Engineer: What is the starting design, and how does it sit?

Analyst: It is a nanobody against an actinomycete protein containing a ribosomal L7/L12 C-terminal domain. Structures and binding effects here are computed, with no experimental measurement behind them.

Engineer: These are the sequences, numbered sequentially rather than by an antibody scheme.

Target: MFGKRQLNARIAALESRNRALEGLVEDLARRAGLDDAELRRARQEALPQIPEVCQRLIAEDRVIEAIKAYRVHTGAGLVEAKNAVDEHRAARG

Nanobody: QVQLVETGGGLVQPGGSLRLSCTASGFTSNYKLMTWYRQAPGKQRELVAVILVDENETNYTDSVRGRFTISRDNTKNMVYLQMNSLKPEDTAVYYCNVDFNDSWGQGTQVTVSS

Modelled complex:
Amino acid sequence: MFGKRQLNARIAALESRNRALEGLVEDLARRAGLDDAELRRARQEALPQIPEVCQRLIAEDRVIEAIKAYRVHTGAGLVEAKNAVDEHRAARG
Amino acid sequence: QVQLVETGGGLVQPGGSLRLSCTASGFTSNYKLMTWYRQAPGKQRELVAVILVDENETNYTDSVRGRFTISRDNTKNMVYLQMNSLKPEDTAVYYCNVDFNDSWGQGTQVTVSS
């Protein structure tokens, strides 16, 4: 049983580890010769960052609906939703 | 196909204000999403403000929240960005867009310098 302080410390540690792993991924991609677009595509395939319903809506060119679905599914604000949908569209491009 | 014309940029001192205007013209005038982006030299274009029309909802990136206000006038196909308390880091070319139109206007330069 963890108290609030201990839970927050574990979250911070996990966030720090995630940042380190992302840095390692970027370094390895650079060594492998991937440009930013290629790395973005690889991340999308390995770790999809957008709900399946949003992916289907984007494929049907129903982009406004995808933004709305993203917000409902994730609780994100409008700027985050717009950016996530744009990023997915660019990767599929 | 949409044509976008941004105006209202200029040189302003830190703490000053500017109001940007955007005219969107095309086949339809019933746009559902209206946006402002900015691009500083050597950086990627970033979204700074958005309106989702049918929900009358606005949102902003954290760096401009509380200082910038996006608004619209559908009868004139206009989008505005009121920028207050300007900082040197707000220096960029500002672009508007509507819905998911793939083309961009020329943008309007905003320079905040003492």

Analyst: The nanobody lies against a largely helical patch, target residues 63 to 89. Its CDR2 covers target Leu78 and Val79, with Asp54, Glu55 and Glu57 pairing with target Lys68 and Arg71. CDR1 Leu33 and CDR3 Phe100 meet target Ile64 and Lys82, while framework Tyr37 and Leu47 also reach Lys82.

Engineer: How does V50I/T58M change binding?

Analyst: It is predicted to boost binding and becomes the working design. In CDR2, the slightly larger Ile50 keeps valine's contacts with target Leu78 and Val79 and adds Lys82. Met58 only grazes Leu78, where threonine had no lasting contact, and binder Tyr37 loses its hydrogen bond to target Asp86. Fuller packing may help, but neither mutation is isolated.

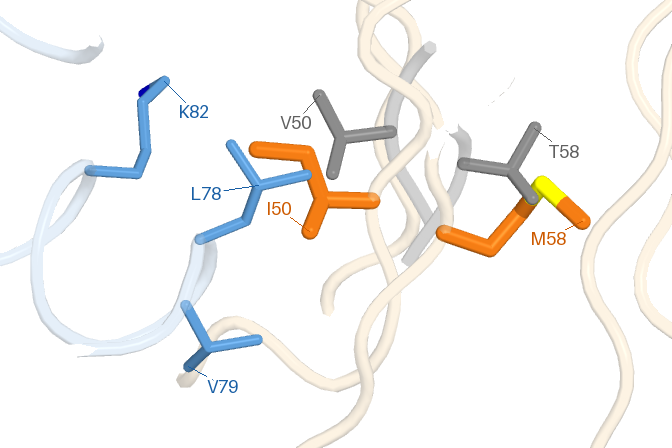
V50I/T58M near target Leu78, Val79 and Lys82, with old side chains gray, new ones orange and target residues blue. The close-ups each come from a single predicted structure, whose polar contacts are dashed; the discussion ignores those that don't recur across predictions.

Engineer: What does I50F do to affinity?

Analyst: It lowers predicted affinity sharply. No reliable binding arrangement emerges, perhaps because a rigid ring cannot fit where isoleucine nestles against target Leu78, Val79 and Lys82.

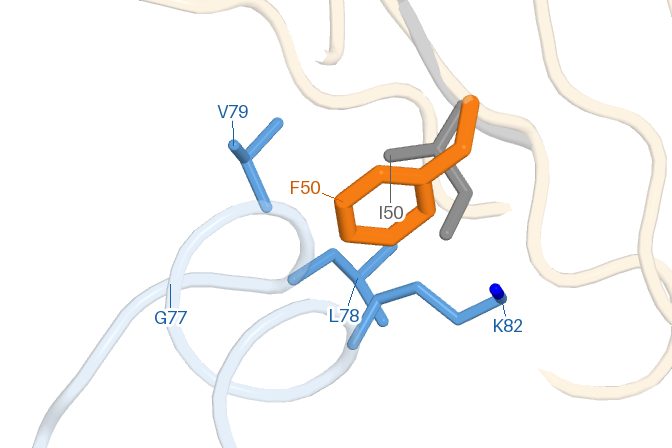
I50F overlaid on the earlier pose, beside target Gly77, Leu78, Val79 and Lys82.

Engineer: Is N59D likely to make the binder stickier?

Analyst: Yes, likely stickier, and it joins the working design. CDR2 Asn59 simply rests on target Leu78 and Val79; aspartate also hydrogen-bonds to their backbone and touches Gly77. These residues mark the start of a helix, where exposed backbone NH groups plausibly welcome a negative charge. Binder Leu33 loses contact with target Ile64.

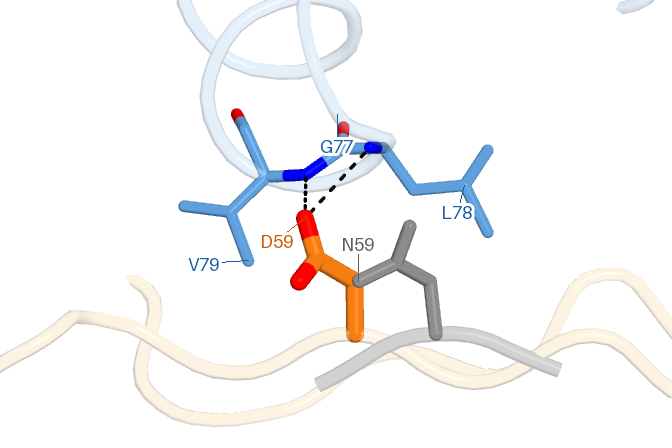
N59D beside target Gly77, Leu78 and Val79.

Engineer: How does K32A/D59N affect binding?

Analyst: It erodes predicted binding. CDR1 position 32 touches target Ile64 either way, and binder Leu33 regains that contact. But Asn59 gives up the backbone hydrogen bonds, and binder Glu55 loses a salt bridge to target Lys68. The reversal at 59 probably contributes, given the preceding result.

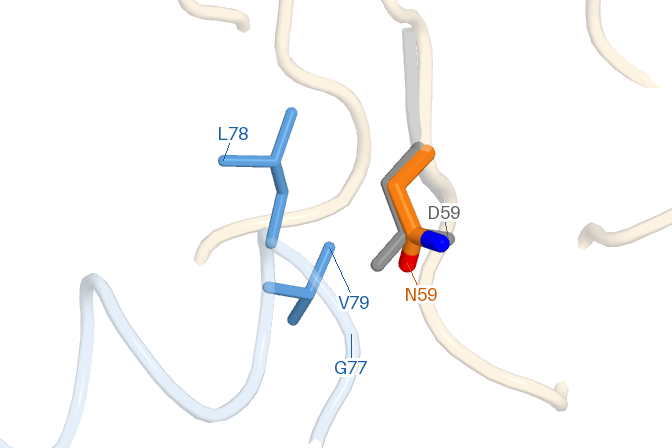
D59N beside target Gly77, Leu78 and Val79.

Engineer: What happens to affinity with D59F?

Analyst: Predicted affinity plunges, and the complex has no dependable model. Phenylalanine cannot accept hydrogen bonds from the target backbone and may crowd the helix tip.

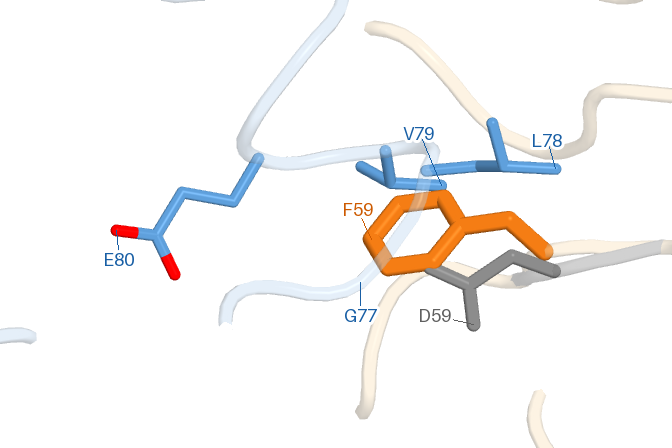
D59F overlaid on the earlier pose, near target Gly77, Leu78, Val79 and Glu80.

Engineer: Would L33W/I50R make it stickier?

Analyst: No, likely far less sticky, with no trustworthy placement. Both original side chains touch target Lys82. Tryptophan adds bulk and arginine brings positive charge near that lysine, so either could be responsible.

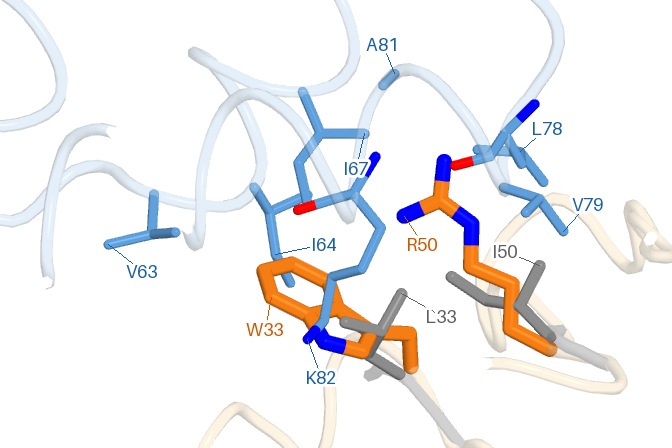
L33W/I50R overlaid on the earlier pose, amid target Ile64, Leu78, Val79 and Lys82.

Engineer: How does L33K/D54E change binding?

Analyst: It severely erodes predicted binding, leaving the arrangement uncertain. Lys33 might repel target Lys82, which leucine lies against. Glu54 retains the charge that pairs with target Lys68, but its extra length could disturb the geometry.

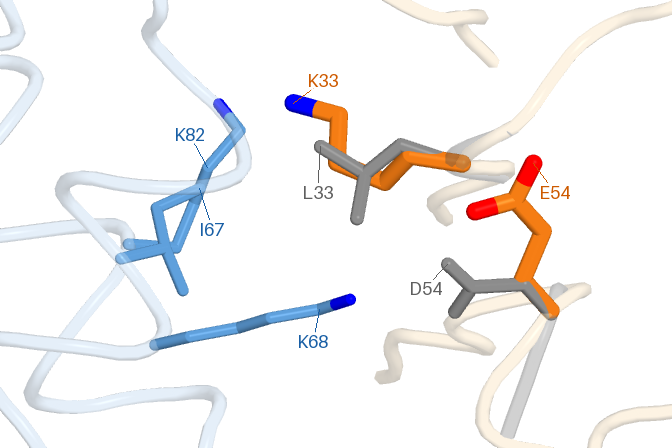
L33K/D54E overlaid on the earlier pose, near target Ile67, Lys68 and Lys82.

Engineer: What does I50L/E57Y do to affinity?

Analyst: It lowers it greatly in the prediction. Leu50 keeps isoleucine's partners, but Tyr57 swaps a salt bridge to target Arg71 for a hydrogen bond and packing. Binder Asp54 and Glu55 also lose bridges, to Lys68 and Arg71 respectively. Weaker charge pairing is a plausible cause, though leucine's shape could matter too.

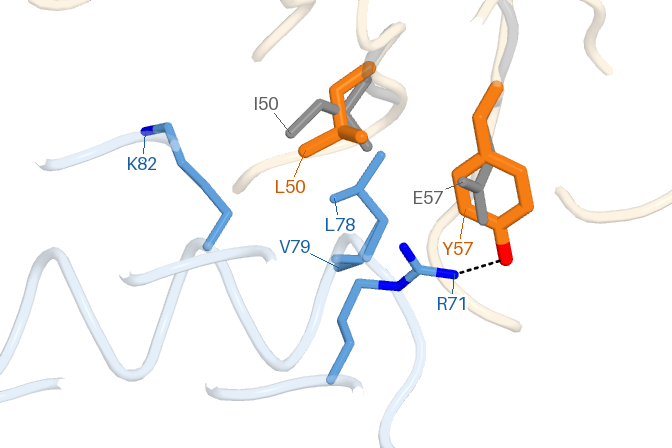
I50L/E57Y beside target Arg71, Leu78, Val79 and Lys82.

Engineer: Is E55Y/D59N likely to be stickier?

Analyst: No, likely much less sticky, and no convincing complex forms. It removes two CDR2 acids together: one bridging target Lys68 and Arg71, the other bonding to the backbone of Leu78 and Val79.

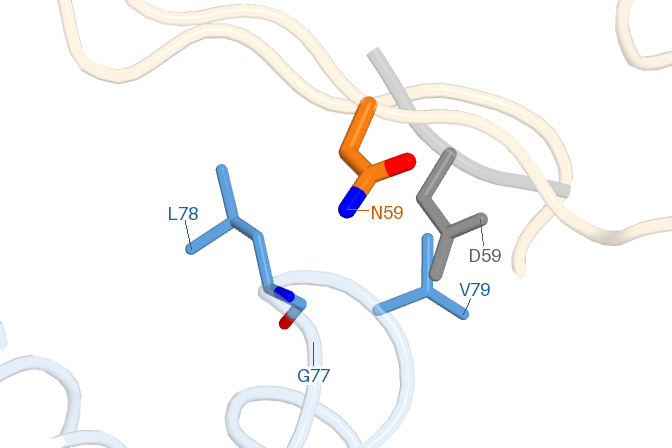
D59N near target Gly77, Leu78 and Val79.

Engineer: How does L33F/E55D affect binding?

Analyst: It is predicted to erode binding. Phe33 adds contact with target Ile64, but the shorter Asp55 bridges only Lys68, dropping Arg71. Binder Leu52 and Asp54 lose Lys68, and Phe100 loses target Ile67. The ring may displace its neighbors, though these mutations come together.

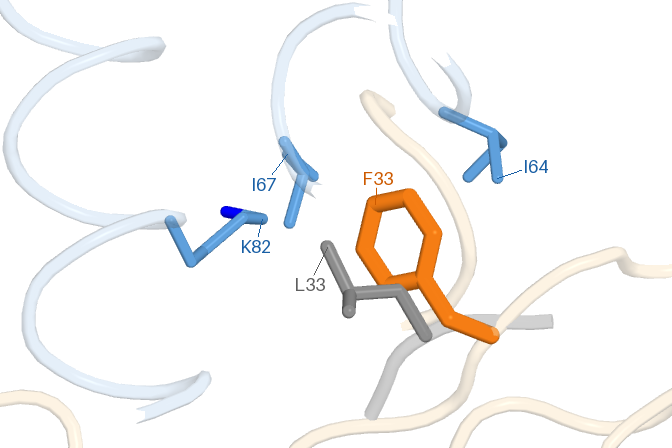
L33F near target Ile64, Ile67 and Lys82.

Engineer: What does T35D/F100W do to affinity?

Analyst: It raises predicted affinity, and both mutations enter the working design. CDR1 Thr35 has no stable contact, whereas Asp35 forms a salt bridge with target Lys82. Trp100 keeps phenylalanine's packing on target Val63, Ile64, Ile67 and Lys82, loses Arg89, and hydrogen-bonds to Asp86, presumably through its ring NH. Together they seem to outweigh the loss of Lys68 contacts by binder Leu52 and Asp54, and of Glu55's bridge to Arg71.

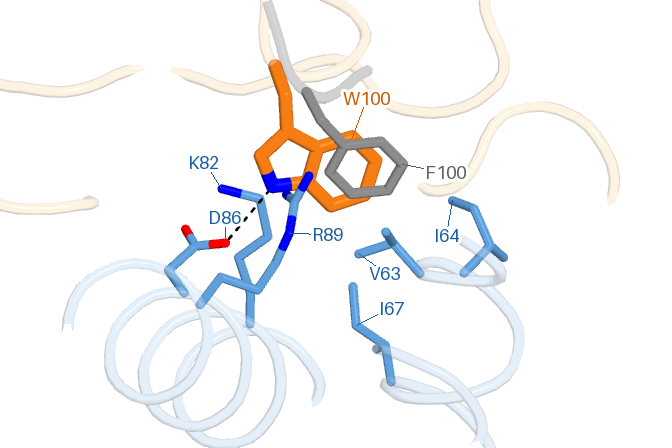
F100W among target Val63, Ile64, Ile67, Lys82, Asp86 and Arg89.

Engineer: Would I50L/D59Y make it stickier?

Analyst: No, likely far less sticky, without a credible binding position. Both sites face target Leu78 and Val79. Tyrosine replaces the backbone-binding acid with a ring, echoing D59F, while leucine's share is unknown.

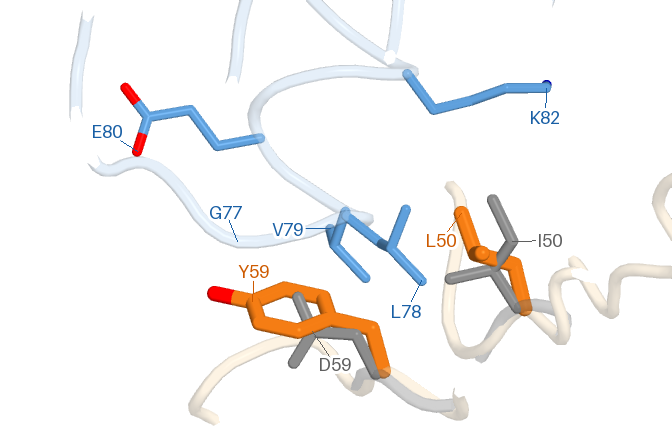
I50L/D59Y overlaid on the earlier pose, near target Gly77, Leu78, Val79 and Lys82.

Engineer: How does E55D alone change binding?

Analyst: It leaves predicted binding about as is, so Glu55 stays. Aspartate loses some packing on target Lys68 but retains the salt bridge, suggesting that charge matters more than length in this design.

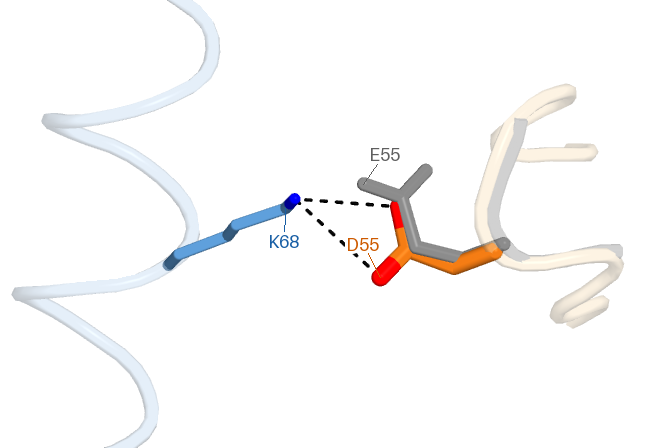
E55D beside target Lys68, with the old binder overlaid on the new pose.

Engineer: What does D59N/W100F do to affinity?

Analyst: It lowers predicted affinity steeply. Phe100 regains target Arg89, but the hydrogen bonds to Asp86 and to the Leu78 and Val79 backbone disappear. Binder Ile50 also slips off Val79. Packing alone apparently cannot substitute for those polar anchors.

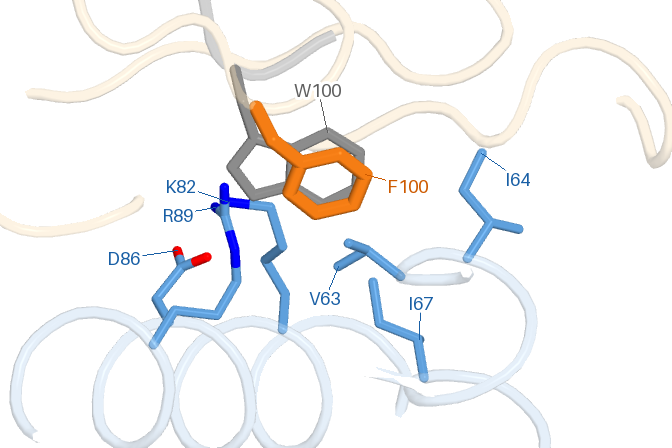
W100F among target Val63, Ile64, Ile67, Lys82, Asp86 and Arg89.

Engineer: Is L33F/I50M likely to be stickier?

Analyst: No, likely much less sticky. Phe33 still touches target Lys82, and Met50 still meets Leu78, Val79 and Lys82, so the contacts don't explain the drop.

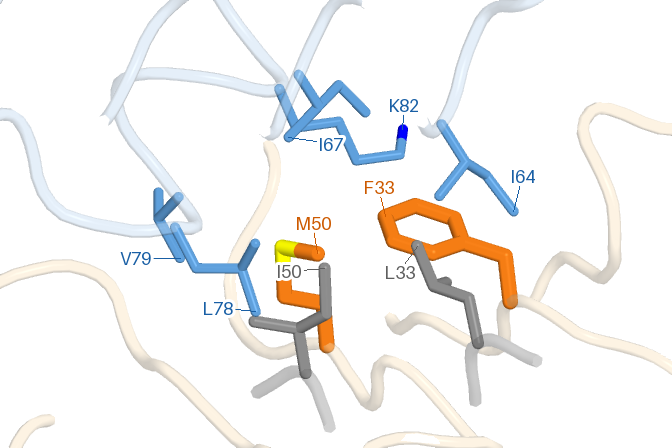
L33F/I50M near target Ile64, Ile67, Leu78, Val79 and Lys82.

Engineer: How does L52S change binding?

Analyst: It erodes predicted binding badly. CDR2 Leu52 sits against target Leu78, which small, polar serine hardly reaches. Binder Leu47 also loses target Asn83, and Glu55 its packing on Lys68, suggesting that leucine steadies the wider interface.

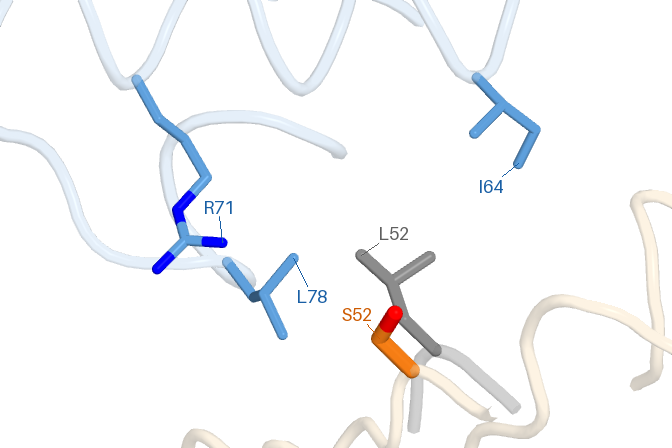
L52S near target Ile64, Arg71 and Leu78.

Engineer: Which design is best overall?

Analyst: The one carrying T35D/V50I/T58M/N59D/F100W. It is predicted to bind far better than the start, with moderate confidence in its interface.

Final sequence: QVQLVETGGGLVQPGGSLRLSCTASGFTSNYKLMDWYRQAPGKQRELVAIILVDENEMDYTDSVRGRFTISRDNTKNMVYLQMNSLKPEDTAVYYCNVDWNDSWGQGTQVTVSS

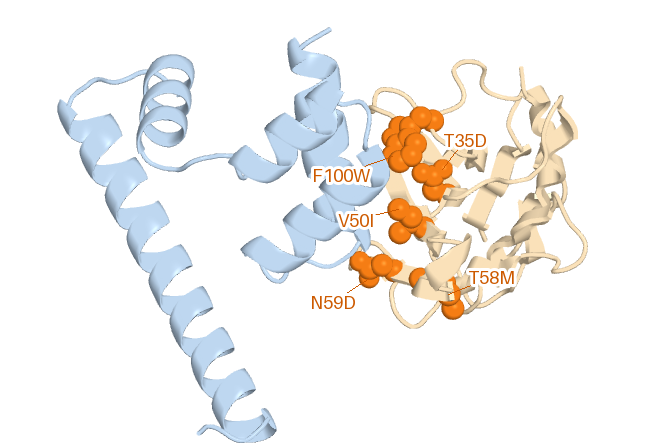
The final complex, with the target pale blue, the binder pale orange and the mutated side chains as orange spheres.

Engineer: What does this target want from a binder?

Analyst: The predictions favor nonpolar packing edged by acids. Target Leu78 and Val79 suit binder Ile50, with Leu52 covering Leu78 and Asp59 bonding to their backbone. Target Lys82 suits Leu33 and Asp35, supported by framework Tyr37 and Leu47. Trp100 covers the target's Val63, Ile64 and Ile67 while bonding to Asp86, although its benefit is not separated from Asp35's. Acids at binder positions 55 and 57 complement target Lys68 and Arg71.

Single mutations argue against phenylalanine at binder 50 or 59, asparagine at 59, and serine at 52. Paired mutations also caution against rings at 33, positive charge near target Lys82, and tyrosine in place of the CDR2 acids.